Nanobody mutations at the surface of E3J21_08740

The target is the putative regulatory protein E3J21_08740 from Chloroflexota.

Target sequence: MKAELLHIGFGGAIAANRILAVVSPDSAPIRRLIRQAKEKGLAIDMTRGRKAKAAIFLDSGHIALAALQPETIVGRLRQQHERFES

Starting nanobody, numbered sequentially along its chain: QVQLQESGGGLVMTGGSLRLSCAVSGRISPNYLFAWFRQAPGKEREFVSGMFWAVGNTYSADSVKDRFTISRDKTKNTVYLQMNSLKPEDTAVYYCAAQNVLLSSNLDDAKDFDYWGQGTQVTVSS

Computed backbone of the complex, before any changes:
């Protein structure tokens, strides 16, 4: 199966079909999930040193951190889905 | 859209255990997050434990994290809450809830959950 890449800024990309959720990293339960992922080696820092604005949950159990707003990432996902379906 | 039905509540002594079940009907998307909430008389509904359906990552409120475990059986489309070392303060109506988490600010806020069961009573006696 050919994976469609979702570009998340600064040269980073993620396979769009692997994304389960895109959330703000600011709430306590999400911060705890990110910490747990870091402890297990399952966190992927894609911020290039900028402040993380989104946490992207993947079907592999990894959490990617991105410097784009969650709404921007979700908007790009929906745009890809519409093109793929039409 | 899904429909949720809780079961397994009842009366149990302090220190005892119960397992709650939440039968899920309808189409479950990989993006769904399932959670248990509880509501004691005169109190607001509070978050207990949550889980991503696809990968099984879990998180729990601090008050229950060492005693309660959320899980699921994908072949039965069922979510569970295993409750151990029960205390009188755990007495409440327990609700199963679901949200599609593709975009969410919080994973533990009841207002972000779109689907709710009717609840099952858990009573812990001294």

All structures and effects described here are computed predictions, and real binding may differ.

The first candidate, N31I/F52Y/N57T/V101I, is expected to hurt binding relative to the starting design, which serves as the initial reference. In that reference, binder Asn31 hydrogen-bonds to the backbone of target Leu20, while binder Phe52, Asn57 and Val101 meet target Phe57, Gly61 and Ala21 respectively, Asn57 only faintly. The mutant cannot be placed reliably on the target, so its contacts are unknown and no single mutation can be blamed.

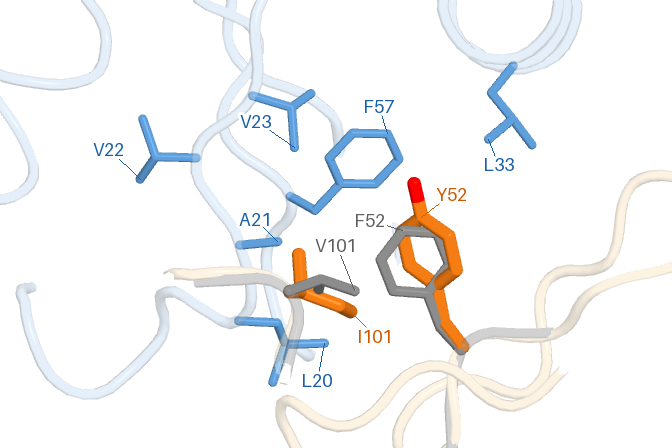
V101I and F52Y, overlaid on the reference pose near target Leu20, Ala21 and Phe57, with old side chains in gray, new ones in orange and target residues in blue. Only one of the repeated predictions is pictured each time, with dashes for its possible hydrogen bonds; the text follows the consensus of the predictions, so the two can differ.

With N57G in CDR2, predicted affinity falls. Binder Asn57 only grazes target Gly61, and the glycine variant has no dependable binding mode. So light a contact does not explain the loss, although glycine may make the loop more flexible.

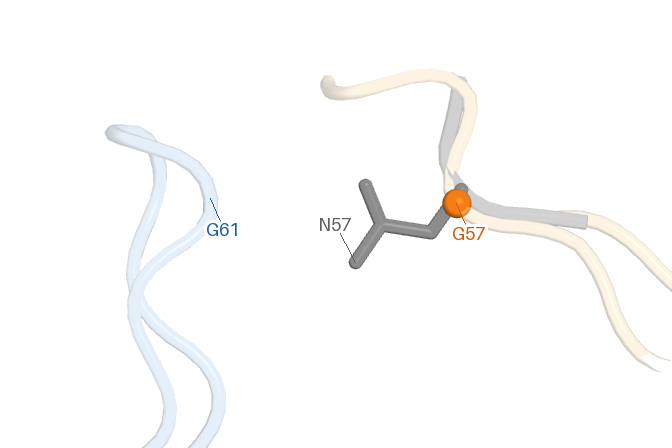
N57G beside target Gly61.

L107W in CDR3 is predicted to destabilize the complex. Binder Leu107 makes a hydrophobic contact with target Ile30. Tryptophan offers a larger nonpolar surface, but in this background the model settles on no clear arrangement, leaving the cause open.

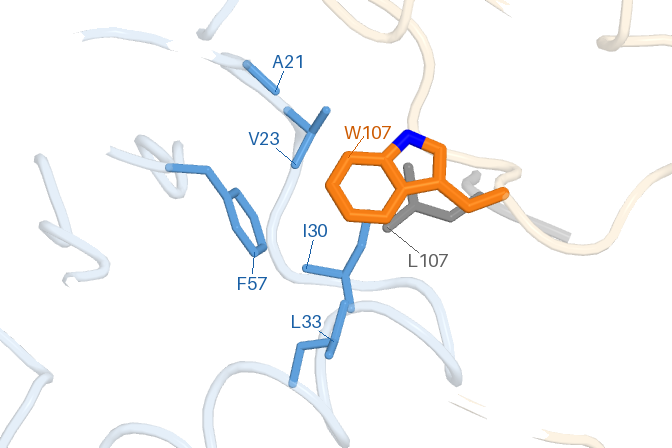
L107W among target Ala21, Val23, Ile30, Leu33 and Phe57.

The predicted effect of D108Y, also in CDR3, is negative. Binder Asp108 rests against target Pro29. Aromatic rings often stack well on proline, but the modelled complex is too uncertain to show whether this one does, or whether the lost charge matters.

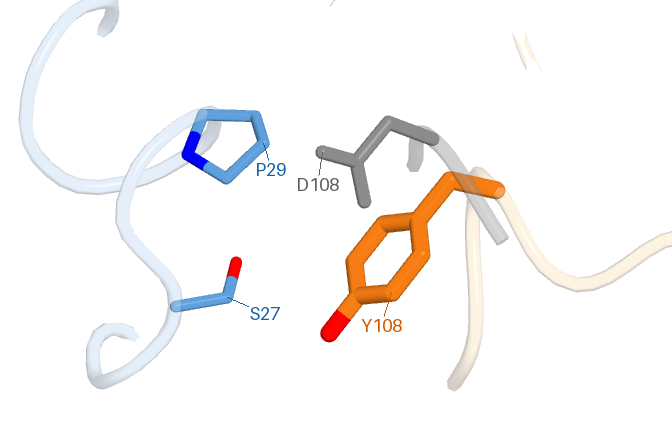
D108Y near target Ser27 and Pro29.

Predicted binding is reduced for F52L/S104E. In the reference, Phe52 of CDR2 lies against target Phe57, and Ser104 of CDR3 brushes target Val22 and Val23. Placing a charge beside those valines could be costly, but the mutant has no reliable pose and the two mutations cannot be separated.

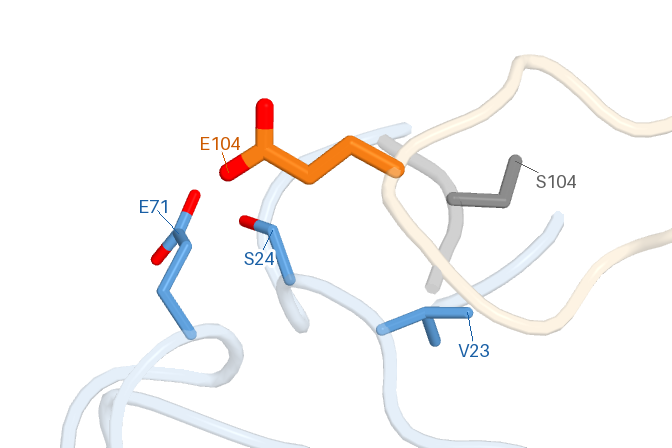
S104E with target Val23, Ser24 and Glu71.

N31I alone, in CDR1, is expected to hurt. Binder Asn31 both touches target Leu20 and hydrogen-bonds to its backbone. Isoleucine is similar in size but has no polar side-chain group, so loss of that bond is a plausible cause, though the mutant's own contacts are unresolved.

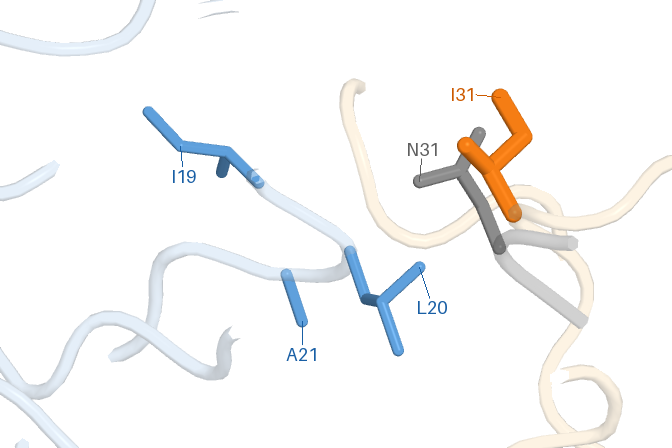
N31I alongside target Ile19, Leu20 and Ala21.

For F52Y/V55R/Y59M/L102I, predicted affinity falls. Much of the CDR2 surface changes at once: binder Phe52 had covered target Phe57, Val55 had met target Leu20 and Asp59, and Tyr59 had lain on target Pro29 and Leu33. Leu102 of CDR3 had only glancing contacts. Without a trustworthy complex, the loss cannot be assigned to any of them.

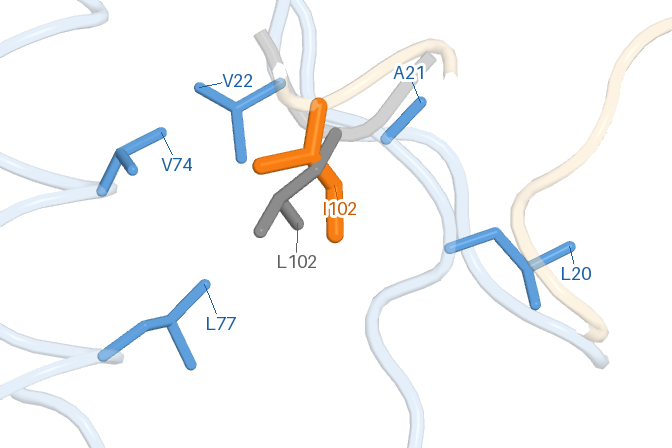
L102I, overlaid on the reference pose, with target Leu20, Ala21, Val22, Val74 and Leu77.

S105Y in CDR3 leaves predicted binding essentially unchanged. Binder Ser105 skims target Ser24 and Ile30, whereas the tyrosine lies against target Glu71 and hydrogen-bonds to it. Binder Ser104 also gains a main-chain hydrogen bond with target Val22. New polar contacts may do little more than repay the cost of displacing water, and the mutation is not kept.

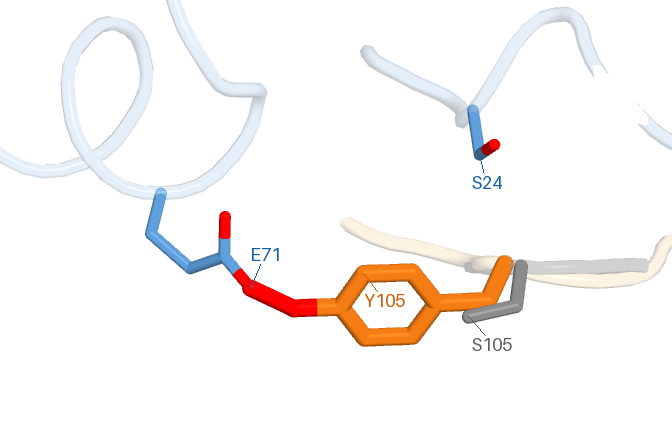
S105Y with target Ser24 and Glu71.

N31S has a negative predicted effect, and the binder's placement becomes uncertain. Serine is polar like the asparagine it replaces, but it is shorter and may not reach the backbone of target Leu20. Taken with N31I, this suggests that the position needs the particular length and geometry of the asparagine amide.

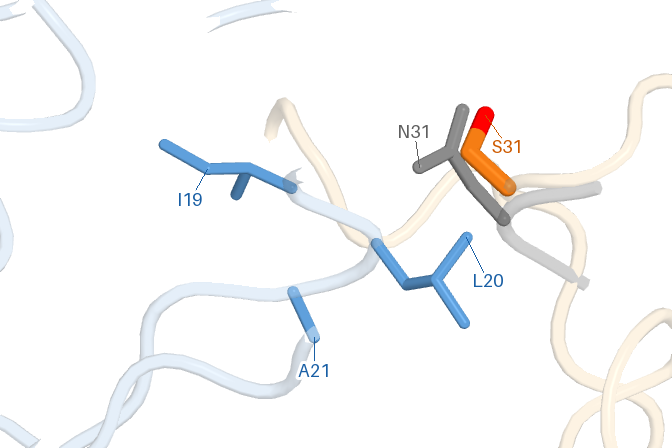
N31S next to target Ile19, Leu20 and Ala21.

The candidate N31D/F52L/L103E/D108N is predicted to destabilize the complex. Aspartate at binder position 31 keeps the shape of asparagine, but its side chain cannot donate a hydrogen bond to the target backbone. The other mutations remove a ring from beside target Phe57, put a charge near target Val74 and neutralize the residue on target Pro29. Any could contribute, and no credible pose emerges to distinguish them.

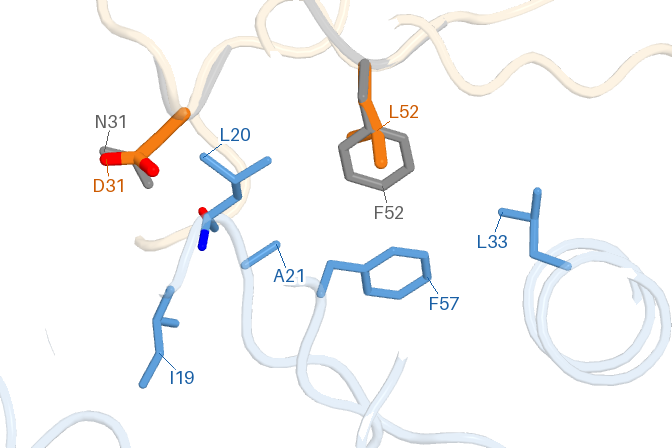
N31D and F52L, overlaid on the reference pose, near target Leu20, Leu33 and Phe57.

With P30R/F52M, predicted affinity rises sharply. In CDR1, Pro30 had hardly reached target Leu20, whereas Arg30 lies along it and hydrogen-bonds to the backbone of target Asn17 and Ile19. Arginine suits such a site, having a nonpolar stem and a tip rich in hydrogen-bond donors. Binder Met52 preserves the contact with target Phe57, while binder Val55 shifts from target Leu20 to Gly61. The new bonds are an attractive explanation, but this candidate does not separate the two mutations. Both are carried forward in the new reference.

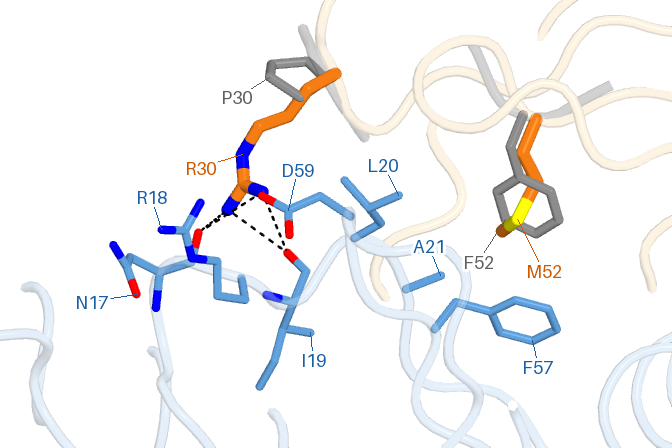
P30R and F52M with target Asn17, Ile19, Leu20, Phe57 and Asp59.

The predicted effect of V55I in CDR2 is neutral. Binder Val55 touches target Asp59 and Gly61, and isoleucine keeps the first while exchanging the second for target Leu20. The extra methyl group seems to redistribute the packing without improving it, so the reference stands.

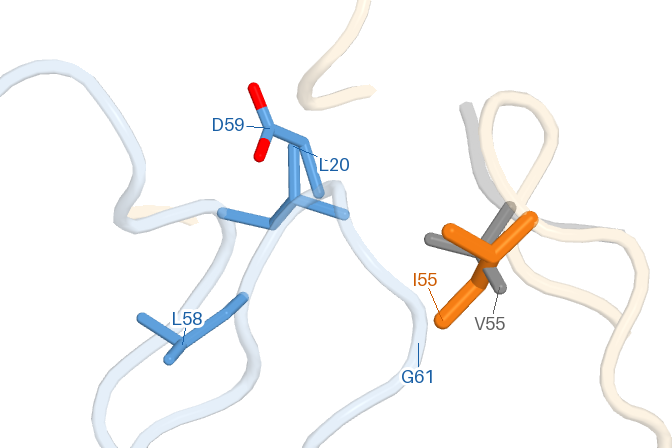
V55I among target Leu20, Leu58, Asp59 and Gly61.

L107W, now made alongside Arg30 and Met52, is expected to help. Where binder Leu107 met only target Ile30, the indole spreads over target Ala21, Val23, Pro29, Ile30, Leu33 and Phe57, a hydrophobic patch formed by helix and strands. The backbone of framework Ser60 also gains a hydrogen bond to target Arg32. The same mutation was unfavorable in the starting design, which suggests that the large ring pays off only when the rest of the binder is well seated. This candidate becomes the reference.

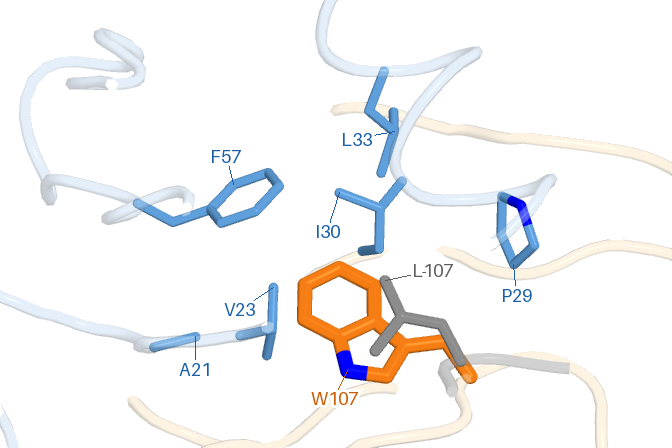
L107W with target Ala21, Val23, Pro29, Ile30, Leu33 and Phe57.

Predicted binding is about the same after A54L in CDR2. Leucine retains the alanine's contact with target Leu20 and extends to target Asp59. However, binder Arg30 loses its bond to the backbone of target Ile19, and binder Trp107 leaves target Pro29. Gains and losses may cancel, and Ala54 stays.

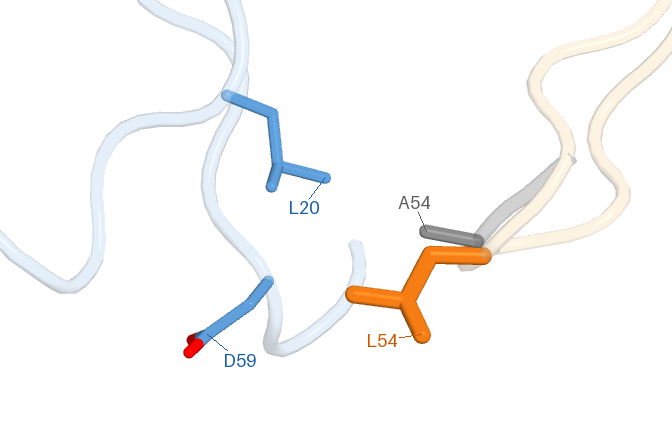
A54L beside target Leu20 and Asp59.

V55A/N57F/T58V/S104G is predicted to stabilize the complex. Binder Asn57, which in the current reference touches target Leu33, becomes a phenylalanine that settles against the target's Phe57, Gly61 and Ile63, a largely nonpolar surface suited to a ring. Binder Ala55 keeps target Asp59 but gives up Gly61, perhaps making room. Binder Val58 loses the backbone hydrogen bond that Thr58 made to target Gln36.

In CDR3, Ser104 had only brushed target Val23, while Gly104 forms a main-chain hydrogen bond with target Val22, and neighboring binder Leu103 gains contact with target Pro70 and Glu71. Glycine may let the loop approach the strand more closely. The benefit cannot be traced to one mutation, and all four enter the reference.

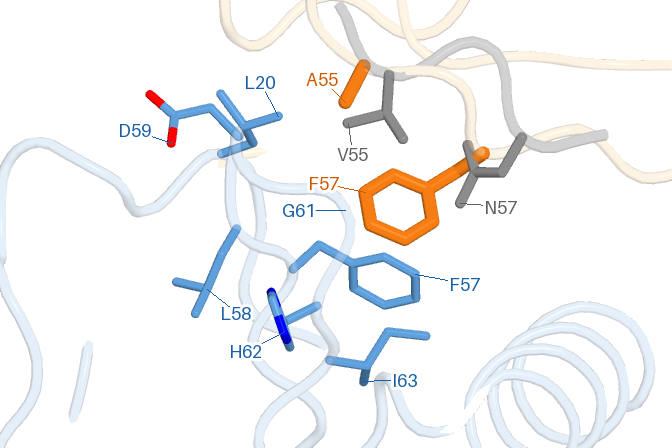
N57F and V55A near target Phe57, Asp59, Gly61 and Ile63.

With V101F in CDR3, predicted affinity holds steady. The ring keeps the valine's contact with target Ala21 and adds target Val23, but its neighbors rearrange. Binder Trp107 trades target Ala21 for Pro29, binder Tyr59 moves from target Leu33 to Arg32, and binder Met52 loses target Leu20. This region may already be well filled, and the mutation is not adopted.

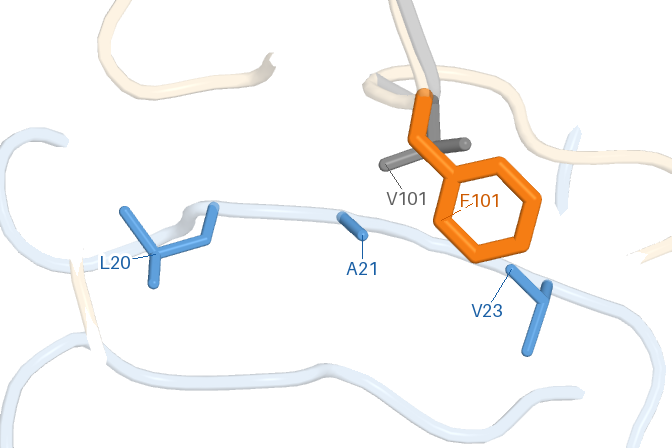
V101F with target Leu20, Ala21 and Val23.

R30I is expected to hurt. In the reference, binder Arg30 hydrogen-bonds to the backbone of target Asn17 and Ile19 and now also forms a salt bridge with target Asp59. Isoleucine retains only the packing against target Leu20. This single mutation suggests that the charged tip of arginine contributes something nonpolar contact cannot replace, and Arg30 is retained.

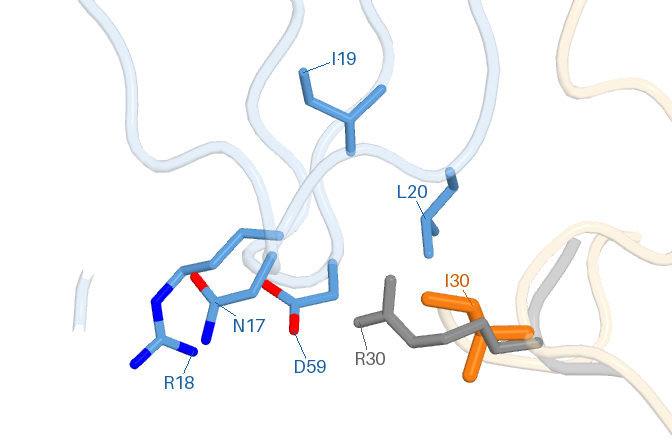
R30I near target Asn17, Ile19, Leu20 and Asp59.

N31M makes predicted affinity fall steeply. Methionine lies against target Leu20 but cannot reproduce the hydrogen bond from binder Asn31 to that residue's backbone. Farther away, binder Leu103 loses contact with target Glu71. As with isoleucine and serine at this position, the likely lesson is that a well-placed amide is hard to replace.

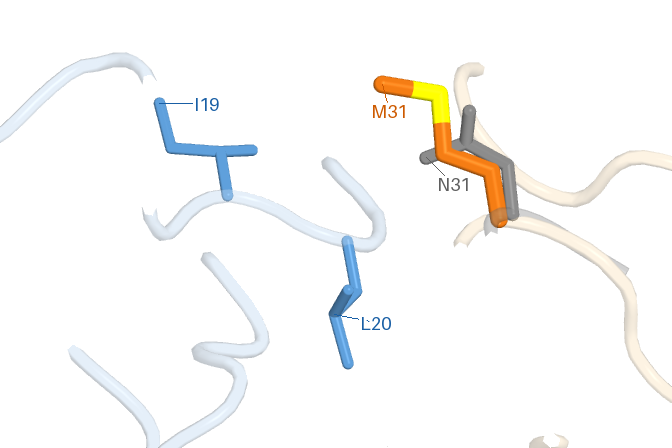
N31M beside target Ile19 and Leu20.

The predicted effect of N31M/M52F/Y59I/L103I is strongly negative. Binder Ile59 and Ile103 keep their predecessors' partners, while binder Phe52 keeps target Leu20 and exchanges target Phe57 for Ala21. The hydrogen bonds from binder positions 31, 60 and 104 to target Leu20, Arg32 and Val22 disappear, and binder Trp107 loses target Ala21. Because N31M alone causes a large drop, it could account for this one, and little can be concluded about the other mutations.

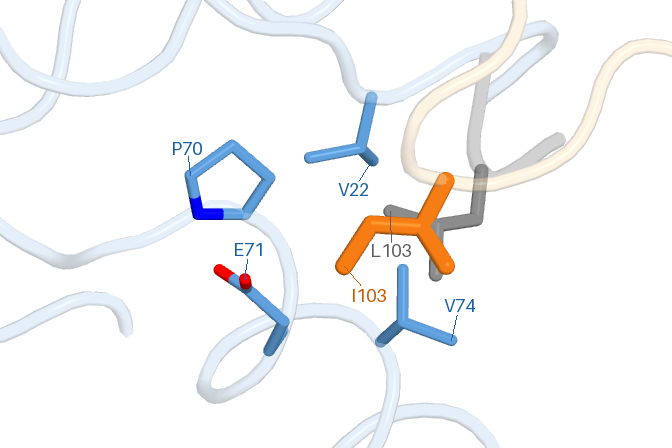
L103I among target Val22, Pro70, Glu71 and Val74.

The best design overall carries P30R/F52M/V55A/N57F/T58V/S104G/L107W. Its predicted binding is greatly improved over the start, and its interface is modelled with confidence.

Final sequence: QVQLQESGGGLVMTGGSLRLSCAVSGRISRNYLFAWFRQAPGKEREFVSGMMWAAGFVYSADSVKDRFTISRDKTKNTVYLQMNSLKPEDTAVYYCAAQNVLLGSNWDDAKDFDYWGQGTQVTVSS

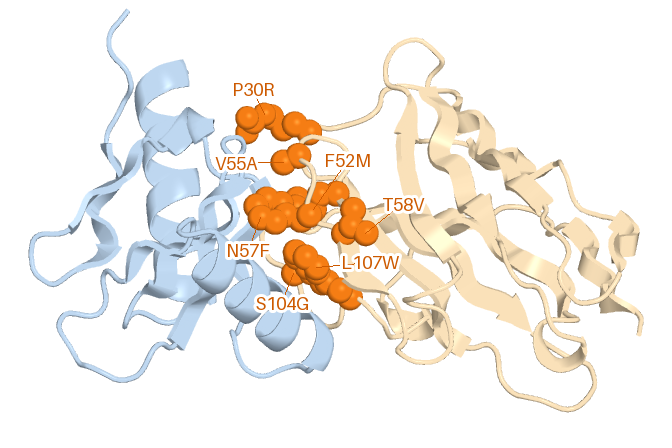
The whole final complex, with the target in pale blue, the binder in pale orange and the side chains that differ from the start as orange spheres.

The predictions favor a binder that hydrogen-bonds to the target's backbone between Asn17 and Val22. In CDR1, this calls for arginine at position 30, which also pairs with target Asp59, and asparagine at position 31, where every replacement tried lowers predicted affinity. In CDR3, the main chains of Leu102 and Gly104 bond to target Val22.

They also favor nonpolar cover for the adjoining hydrophobic surface. With Arg30 and Met52 in place, binder Trp107 spans the patch between the target's helix and strands. Binder Met52 and Phe57 gather around the target's Phe57, although they, like Ala55 and Gly104, are supported only as parts of combinations. Binder Tyr59 lies on target Pro29 and Leu33, and binder Leu103 on the helix bearing target Pro70, Glu71 and Val74.

The changes to avoid are those that trade the polar anchors at binder positions 30 and 31 for hydrophobic packing and, at least in the starting background, glycine at 57 or tyrosine at 108. Extra bulk at binder positions 54, 55, 101 or 105 creates new contacts but brings no predicted gain in affinity.